The target was a repressor protein, or possibly one domain of it: MKLNTEKIRELRLSKGFTQIEVAETIGYTNRNSYSQVETGKREPNLHRLSLLANLYEVTIDELMK

The starting antibody Fv, numbered sequentially along each chain, was: VH: EVQLVQSGAEVKKPGASVKVSCKASGYTSSSYLFHWVRQAPGQGLEWIGYIIPDDDIITYRRKFQGRVTMTADTSTSTVYMELSSLRSEDTAVYYCARSPMLNVSGAYLDYWGQGTLVTVSS VL: DVQVTQSPSSLSASVGDRVTITCRSSQSFLSSNGKNYASWYLHKPGKAPQLLIYESSKRASGVPDRFSGSGSGTDFTLTISSLQPEDFATYYCQQVYLLRLTFGQGTKVEIK

Predicted structure:
């Protein structure tokens, strides 16, 4: 399974979060780390995906394609 | 059966740093978050942050950003919290606690360490 | 930041009384989460805090059934149906916002 970057971006926008806000919430210290997730340049590990899923109120499977 | 055992009491001068340890019995899984919570004299509980040990994924309460560092040594099942630039108002009992990874948006602290008194005095 | 306020801050009650403590967050993020939760802890001097209620209404292992939790959104309640002498303690609620935990200021329950 691969990360669904389009869905992930849509979820963030629907919640009204900035990329910096999400990065901080899921524990990235570099503000660009999450933007790279949305472009497909970075894949979060399973634990960071779990935090993201919790923040977006979805399952990990819903973040994947 | 799960135990969190913390290091002993510390006395520090203003401006110093303190590092408190928390050893988990049965700590083997990245399925748990380890939190630090403090209670200053006459005050309530104050959450400091958490660490997911395997990945060093860390979130701090913004108040402590820049002064707190959390680390983990998974080979010894131990998590650490270091607080720098200590002030008298940092005098508190510092607790470690854990929560299941399953529901972070509803996180609850099911096991607690015994607490470590840190006293900051001149 | 989110503030979590408990009410009352302290109370005195007799053994056998029903005690109710409320917990309200300052932020109204109900629409975004829909599944907001509260946890409740008992804390006695010289001891570590003890989890009583998790996920708003679930009792932790070994917690007597006189303790119950309810509520949703930003507003939660802990009820002690029949106060016992060992229930003298300070009670804390805790909520989560943006994956960060916030405790209420505490409610001191005094017997008598």
């Amino acid at each position: 399974m691969k990360l669904n970057t389009e869905k992930i971006r849509e979820l963030r926008l629907s919640k009204g979060f900035t990329q910096i806000e999400v990065a901080e919430t899921i524990g990235y210290t570099n503000r660009n780390s999450y933007s790279q997730v949305e472009t497909g340049k970075r894949e979060p590990n399973l634990h960071r995906l779990s935090l993201l899923a919790n923040l977006y109120e979805v399952t990990i499977d819903e973040l994947m394609k | 059966e799960v135990q969190l055992v913390q290091s002993g009491a510390e006395v520090k001068k203003p401006g110093a740093s303190v590092k408190v340890s928390c050893k988990a019995s049965g700590y083997t899984s990245s399925s748990y978050l380890f939190h630090w919570v403090r209670q200053a004299p006459g005050q309530g509980l104050e959450w400091i942050g958490y660490i997911i040990p395997d990945d060093d994924i860390i979130t701090y309460r913004r108040k402590f950003q820049g002064r707190v560092t959390m680390t983990a040594d998974t080979s010894t099942s131990t998590v650490y919290m270091e607080l720098s630039s200590l002030r008298s108002e940092d005098t508190a009992v510092y607790y470690c606690a854990r929560s299941p990874m399953l529901n972070v948006s509803g996180a609850y602290l099911d096991y607690w360490g015994q607490g470590t008194l840190v006293t900051v005095s001149s | 930041d989110v503030q979590v306020t408990q009410s009352p801050s302290s109370l005195s009650a007799s053994v056998g009384d029903r005690v109710t403590i409320t917990c309200r967050s300052s932020q109204s993020f109900l629409s975004s989460n829909g599944k907001n939760y509260a946890s409740w802890y008992l804390h006695k001097p010289g001891k570590a805090p003890q989890l009583l209620i998790y996920e708003s209404s679930k009792r932790a292992s070994g917690v007597p059934d006189r303790f119950s939790g309810s509520g949703s959104g930003t507003d939660f309640t802990l009820t002690i149906s029949s106060l016992q002498p060992e229930d003298f303690a300070t009670y804390y609620c805790q909520q989560v916002y943006l994956l960060r935990l916030t405790f209420g200021q505490g409610t001191k329950v005094e017997i008598k």

All structures and binding effects described here were predicted from computer-generated interfaces, not measured.

## Round 1: Heavy-chain M101G

Heavy-chain M101G removed a CDR-H3 side chain that rested against target His47 and Leu51. The sequence containing it was predicted to bind more loosely than the starting antibody, which remained the parent sequence.

Gly101 made no lasting contact. Heavy-chain Leu102 reached target Leu51 instead, but heavy-chain Ile52 and Val104 lost it, suggesting that the rearranged loops could not replace the methionine's nonpolar surface.

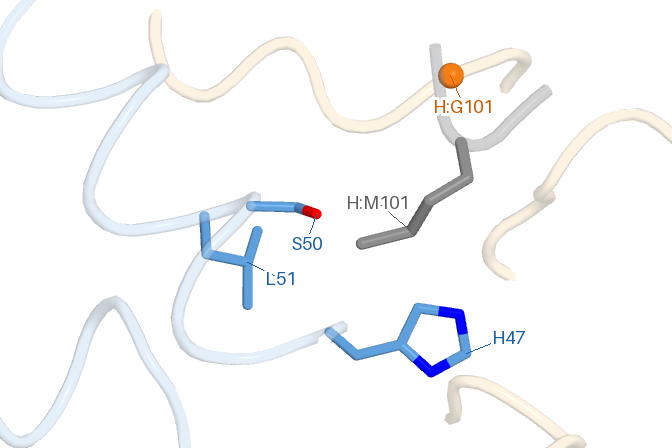
Heavy-chain M101G, with the old residue in gray, the new in orange, and target His47, Ser50 and Leu51 in blue. Each close-up shows one of several predicted models, with close polar atoms joined by dashes; the discussion ignores those that don't recur across predictions.

## Round 2: Heavy-chain V104P and A107I

Heavy-chain V104P and A107I both altered CDR-H3. Val104 lay against target Leu51 and Asn54, hydrogen-bonding to the latter through its backbone, while Ala107 had no regular partner. Of the two sequences, the better predicted binder was the variant, which became the parent sequence.

Pro104 only grazed target Ala53, Asn54, Glu57 and Val58, and Ile107 brushed Asn54. A backbone hydrogen bond to Asn54 passed from heavy-chain Ser105 to Gly106, and light-chain Leu98 gained target Glu21. The benefit may have come from loop shape, though neither substitution could be credited alone.

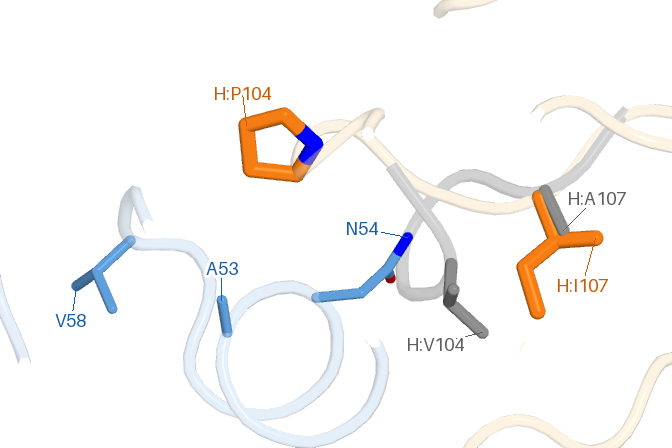
Heavy-chain V104P and A107I near target Ala53, Asn54 and Val58, with the old binder overlaid on the new pose.

## Round 3: Heavy-chain M101W, light-chain Y97F

Heavy-chain M101W enlarged a residue now touching target His47, Ser50 and Leu51, while light-chain Y97F removed the hydroxyl from a CDR-L3 tyrosine lying against target Phe17. Under this variant, the modelled interaction was strongly disfavoured.

Trp101 kept His47 and Ser50 but lost Leu51, Phe97 left Phe17, and heavy-chain Gly106 lost its bond to target Asn54. The bulky indole may have displaced the loop, but either substitution could have been responsible.

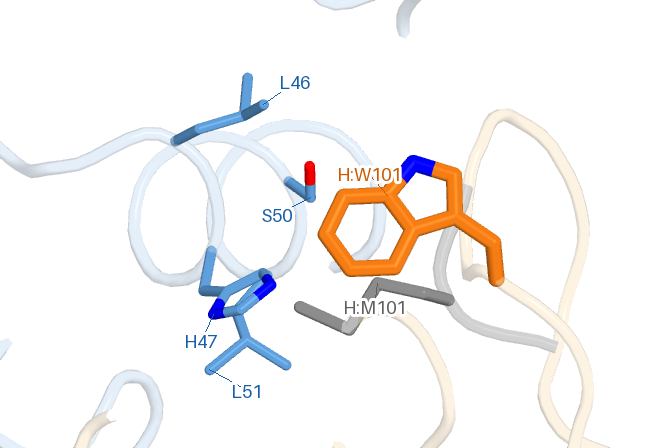
Heavy-chain M101W beside target Leu46, His47, Ser50 and Leu51.

## Round 4: Heavy-chain I57W, light-chain K35R

Heavy-chain I57W replaced a CDR-H2 residue contacting target His47 and Arg48, and light-chain K35R changed a CDR-L1 residue whose backbone bonded to target Glu57. Predicted binding went down sharply.

Trp57 lay against target Ile26 and Gly27 instead, Arg35 held no contact, and the bond from heavy-chain Gly106 to target Asn54 disappeared. Tryptophan was perhaps too large for the isoleucine's site.

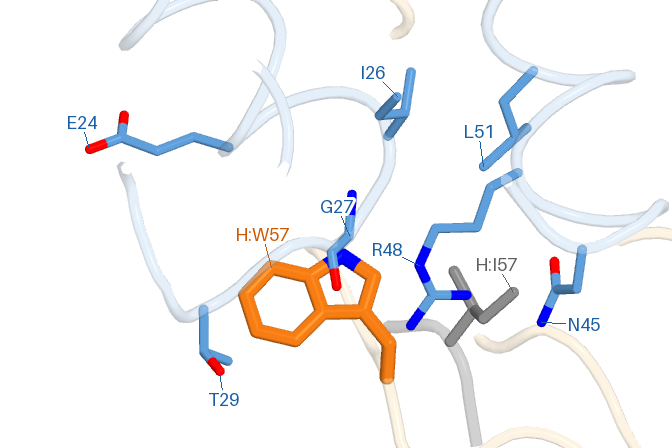
Heavy-chain I57W among target residues including Ile26, Gly27 and Arg48.

## Round 5: Heavy-chain I52D, light-chain Y97F

Heavy-chain I52D put a charge where CDR-H2 met target His47 and Leu51, and light-chain Y97F again altered the tyrosine against target Phe17. This variant was a far weaker predicted binder than the parent sequence.

No reliable pose emerged, so contacts could not explain the result. Burying a carboxylate beside leucine is generally costly, but Y97F, now present in two poor variants, was also suspect.

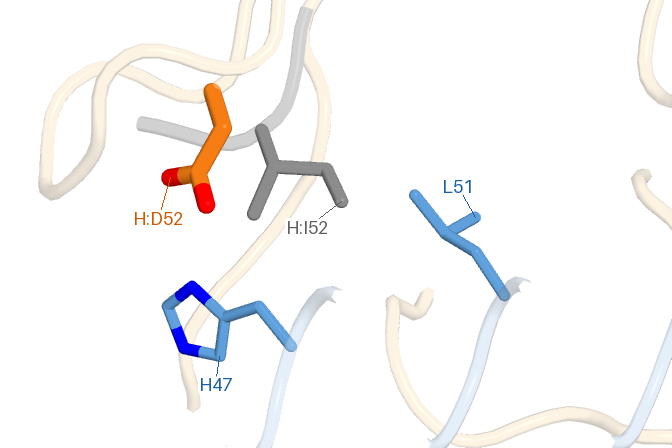
Heavy-chain I52D with target His47 and Leu51.

## Round 6: Heavy-chain M101I and P104K

Heavy-chain M101I replaced the methionine against target His47, Ser50 and Leu51, and P104K replaced the proline skimming target Ala53, Asn54, Glu57 and Val58. The sequence containing both was predicted to bind more tightly and became the parent sequence.

Ile101 retained His47 and Ser50, while Lys104 settled against Glu57 and Val58. Lysine's long chain and positive charge plausibly suited this partly acidic patch, although no salt bridge appeared and the two contributions were not separated.

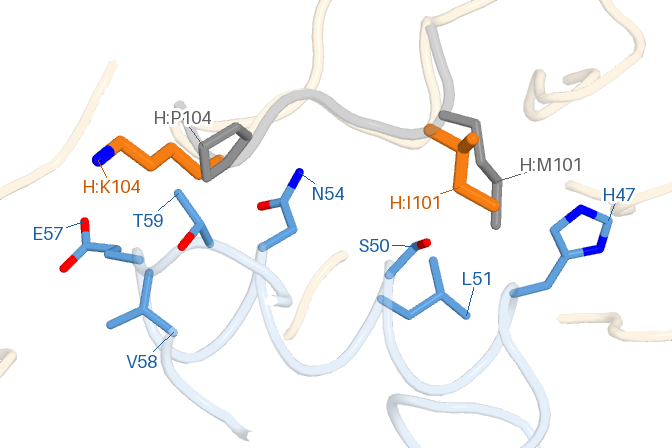
Heavy-chain M101I and P104K with target residues including His47, Ser50, Glu57 and Val58.

## Round 7: Heavy-chain D55H and G106N

Heavy-chain D55H replaced a CDR-H2 aspartate hydrogen-bonded to target Asn45 and His47, and G106N replaced the glycine whose backbone bonded to target Asn54. Of the two sequences, the better predicted binder was by far the parent.

His55 lost hold of the target, Asn106 merely brushed Asn54, and heavy-chain Ile101 left His47. Heavy-chain Asp56 took over the bonds to Asn45 and His47 and formed a salt bridge with target Arg48. That exchange suggested that the patch favoured a carboxylate, though recruiting another did not rescue the variant.

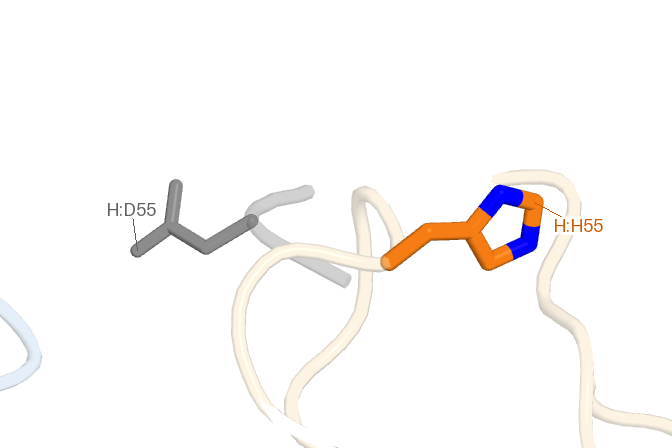
Heavy-chain D55H, with the old binder overlaid on the new pose and no target residue within drawing range.

## Round 8: Heavy-chain Y50N and G106Q

Heavy-chain Y50N shortened a CDR-H2 residue lightly touching target Thr25 and Leu51, while G106Q added a side chain to the glycine bonded to target Asn54. The computed interaction was heavily disfavoured.

Asn50 made no stable contact, Gln106 only grazed Asn54, and heavy-chain Ile101 lost target His47. Both replacements of Gly106 had come with loss of its hydrogen bond, so the loop may have needed glycine's small size or backbone freedom.

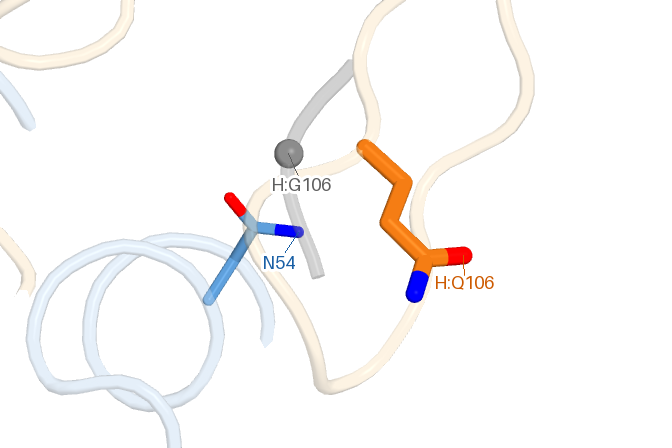
Heavy-chain G106Q beside target Asn54.

## Round 9: Heavy-chain I57V, light-chain S31L

Heavy-chain I57V trimmed the residue against target His47 and Arg48, and light-chain S31L enlarged a CDR-L1 serine touching target Lys15. Predicted binding fell steeply.

Val57 kept only Arg48, heavy-chain Ile101 also lost His47, and Leu31 skimmed target Lys15 and Phe17. New hydrogen bonds to target Thr25, from heavy-chain Tyr50 and light-chain Leu98, apparently could not offset the reduced packing.

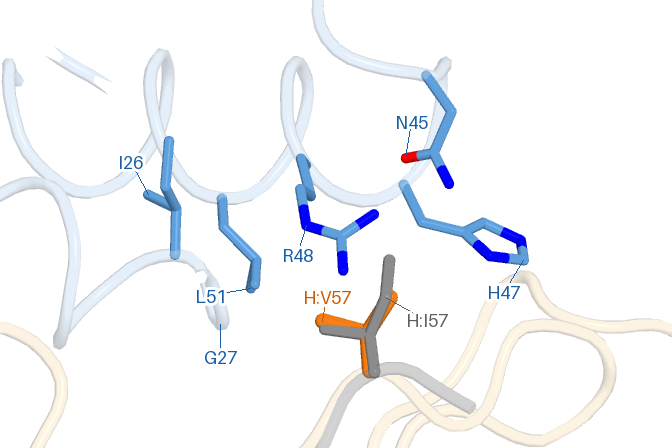
Heavy-chain I57V with target residues including His47, Arg48 and Leu51.

## Round 10: Heavy-chain T59S, light-chain L30Y

Heavy-chain T59S changed a CDR-H2 residue grazing target Glu24 and Thr25, while light-chain L30Y changed a CDR-L1 residue with no consistent contact. In predicted binding, the variant was about the same as the parent sequence, which was kept.

Ser59 lost touch with the target, Tyr30 reached target Phe17, and heavy-chain Ser31 met target His47. These gains and losses may have been minor or cancelled out.

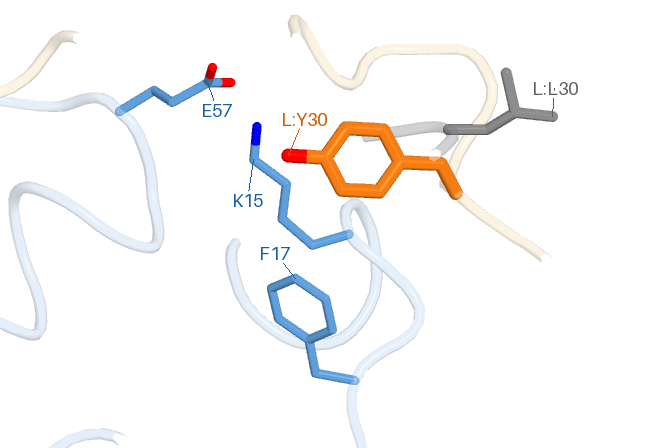
Light-chain L30Y near target Lys15, Phe17 and Glu57.

## Round 11: Heavy-chain I101G and K104P

Heavy-chain I101G removed the side chain against target His47 and Ser50, and K104P restored proline where lysine met target Glu57 and Val58. The sequence containing them was predicted to bind much more loosely.

Neither new residue held a contact. Heavy-chain Leu102 reached Ser50 and light-chain Asn33 bonded to the Glu57 backbone, but these were probably poor replacements for two packed side chains.

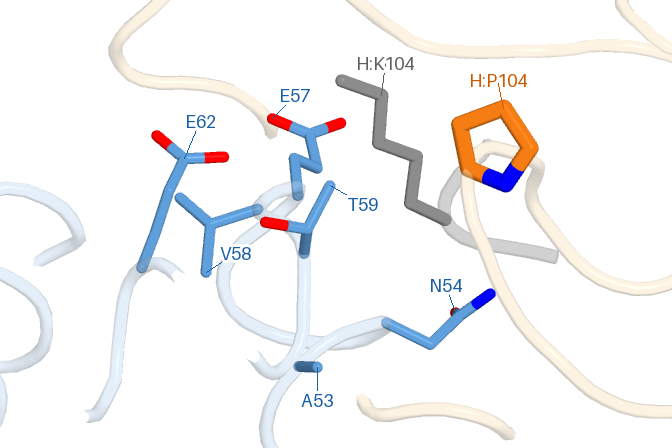
Heavy-chain K104P with target residues including Asn54, Glu57 and Val58.

## Round 12: Heavy-chain N103H, light-chain Y37W

Heavy-chain N103H in CDR-H3 and light-chain Y37W in CDR-L1 replaced residues that lightly touched target Asn54 and Glu57, respectively. Neither variant nor parent sequence was clearly the better predicted binder, so the parent stayed.

His103 rested against target Ile60, while Trp37 still only brushed Glu57. A larger aromatic ring seemingly offered that carboxylate little.

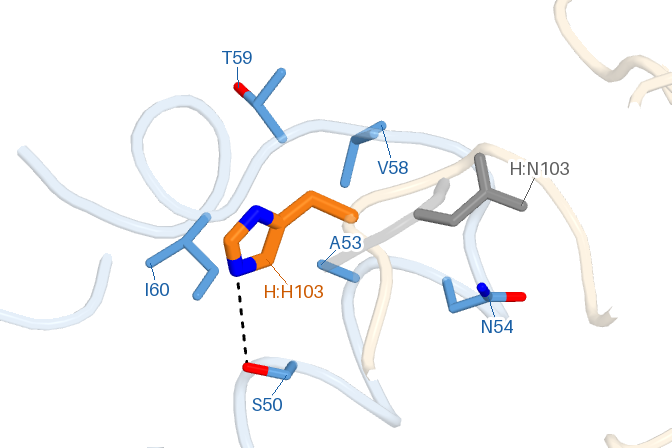
Heavy-chain N103H with target residues including Asn54 and Ile60.

## Round 13: Heavy-chain P53S, light-chain L99Y

Heavy-chain P53S changed a CDR-H2 proline without a regular contact, and light-chain L99Y replaced a CDR-L3 leucine nestled among target Thr25, Leu51, Asn54 and Leu55. Under this variant, the predicted interaction was greatly disfavoured.

The complex could not be modelled with confidence, leaving the cause uncertain. Tyrosine may have overfilled the leucine's site, or losing proline may have loosened CDR-H2.

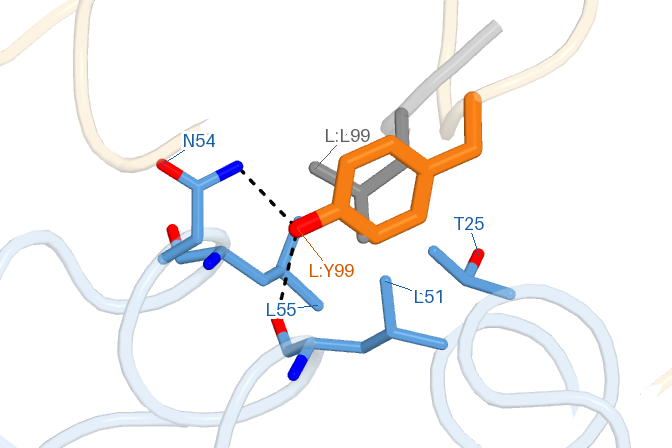
Light-chain L99Y with target Thr25, Leu51, Asn54 and Leu55.

## Round 14: Heavy-chain I101G

Heavy-chain I101G, this time alone, removed the side chain touching target His47 and Ser50. Computed binding dropped far below that of the parent sequence.

Gly101 again lacked contacts, and heavy-chain Leu102 moved onto target Ser50 and Leu51. Echoing round 1, this suggested that position 101 needed its own side chain, whether to cover the target helix or to steady the loop.

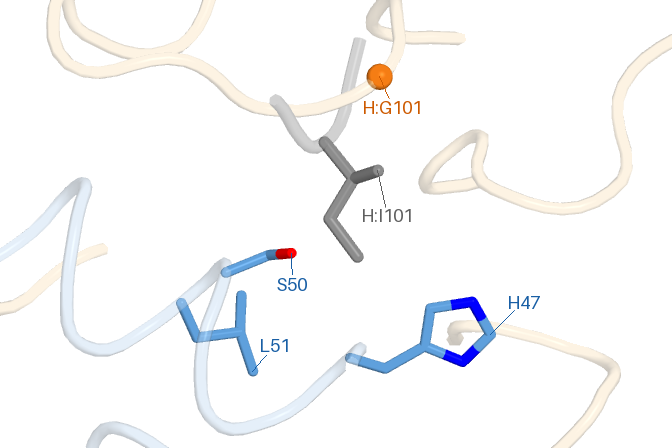
Heavy-chain I101G beside target His47, Ser50 and Leu51.

## Round 15: Heavy-chain I101Y, light-chain R100G

Heavy-chain I101Y put a ring at the position facing target His47 and Ser50, while light-chain R100G removed a CDR-L3 side chain grazing target Thr25. The variant was a much weaker predicted binder than the parent sequence.

There was no trustworthy pose to interpret. As with tryptophan, aromatic bulk at position 101 may have fitted poorly, although glycine could also have destabilised CDR-L3.

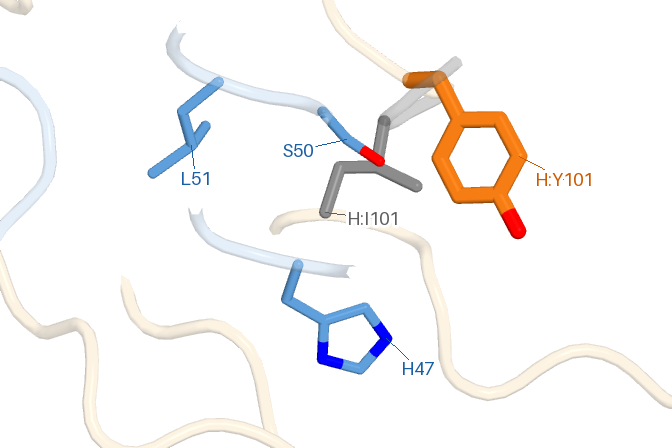
Heavy-chain I101Y overlaid on the earlier design's pose, with target His47, Ser50 and Leu51.

## Round 16: Light-chain Y37R

Light-chain Y37R replaced the tyrosine that just reached target Glu57. The sequence containing it was predicted to bind more tightly than the parent sequence and was carried forward.

Arg37 lay against Glu57, formed a salt bridge with it, and hydrogen-bonded to both the backbone and side chain of target Asn54. Heavy-chain Ile101 gained target Leu51, while light-chain Ser31 lost target Lys15. Arginine probably helped by combining positive charge with several hydrogen-bond donors, which neither tyrosine nor tryptophan offered.

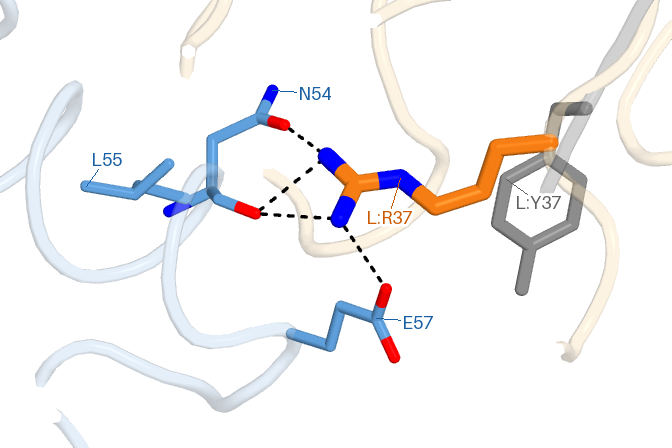
Light-chain Y37R beside target Asn54, Leu55 and Glu57.

## The resulting antibody

The best design was the round 16 variant: VH: EVQLVQSGAEVKKPGASVKVSCKASGYTSSSYLFHWVRQAPGQGLEWIGYIIPDDDIITYRRKFQGRVTMTADTSTSTVYMELSSLRSEDTAVYYCARSPILNKSGIYLDYWGQGTLVTVSS VL: DVQVTQSPSSLSASVGDRVTITCRSSQSFLSSNGKNRASWYLHKPGKAPQLLIYESSKRASGVPDRFSGSGSGTDFTLTISSLQPEDFATYYCQQVYLLRLTFGQGTKVEIK

It carried heavy-chain M101I, V104K and A107I and light-chain Y37R. Its interface was modelled confidently, and its predicted binding was far stronger than the starting antibody's.

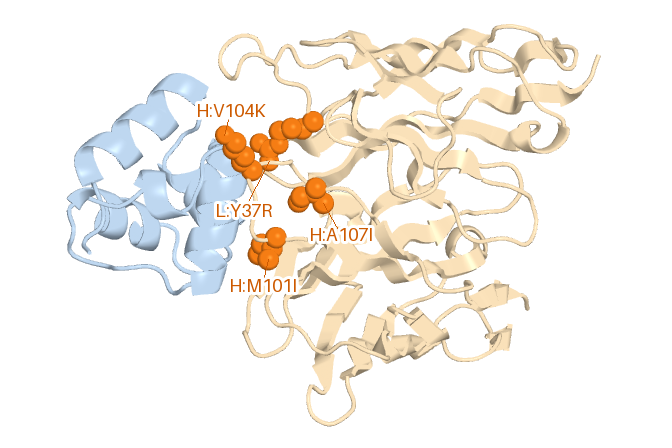
The final complex, with the target in pale blue, the binder in pale orange and side chains differing from the start as orange spheres.

## What the predictions favoured

The predictions favoured medium-sized aliphatic side chains around target His47, Arg48, Ser50, Leu51 and Leu55: heavy-chain Ile52 and Ile57, isoleucine or methionine at heavy-chain 101, and light-chain Leu99. Light-chain Tyr97 and Leu98 covered target Phe17.

Polar target residues were best served by complementary partners. Heavy-chain Asp55 bonded to His47, the backbones of heavy-chain Asn103 and Gly106 bonded to Asn54, and heavy-chain framework Arg62 paired with Glu24. Near Glu57, long positive side chains were favoured at heavy-chain 104 and light-chain 37, the latter being the only gain traced to a single substitution.

The clearest thing to avoid was glycine at heavy-chain 101. Paired substitutions also cautioned, less conclusively, against aromatics at heavy-chain 57 or 101 or light-chain 99, aspartate at heavy-chain 52, trimming heavy-chain Ile57, and replacing heavy-chain Asp55, heavy-chain Gly106 or light-chain Tyr97.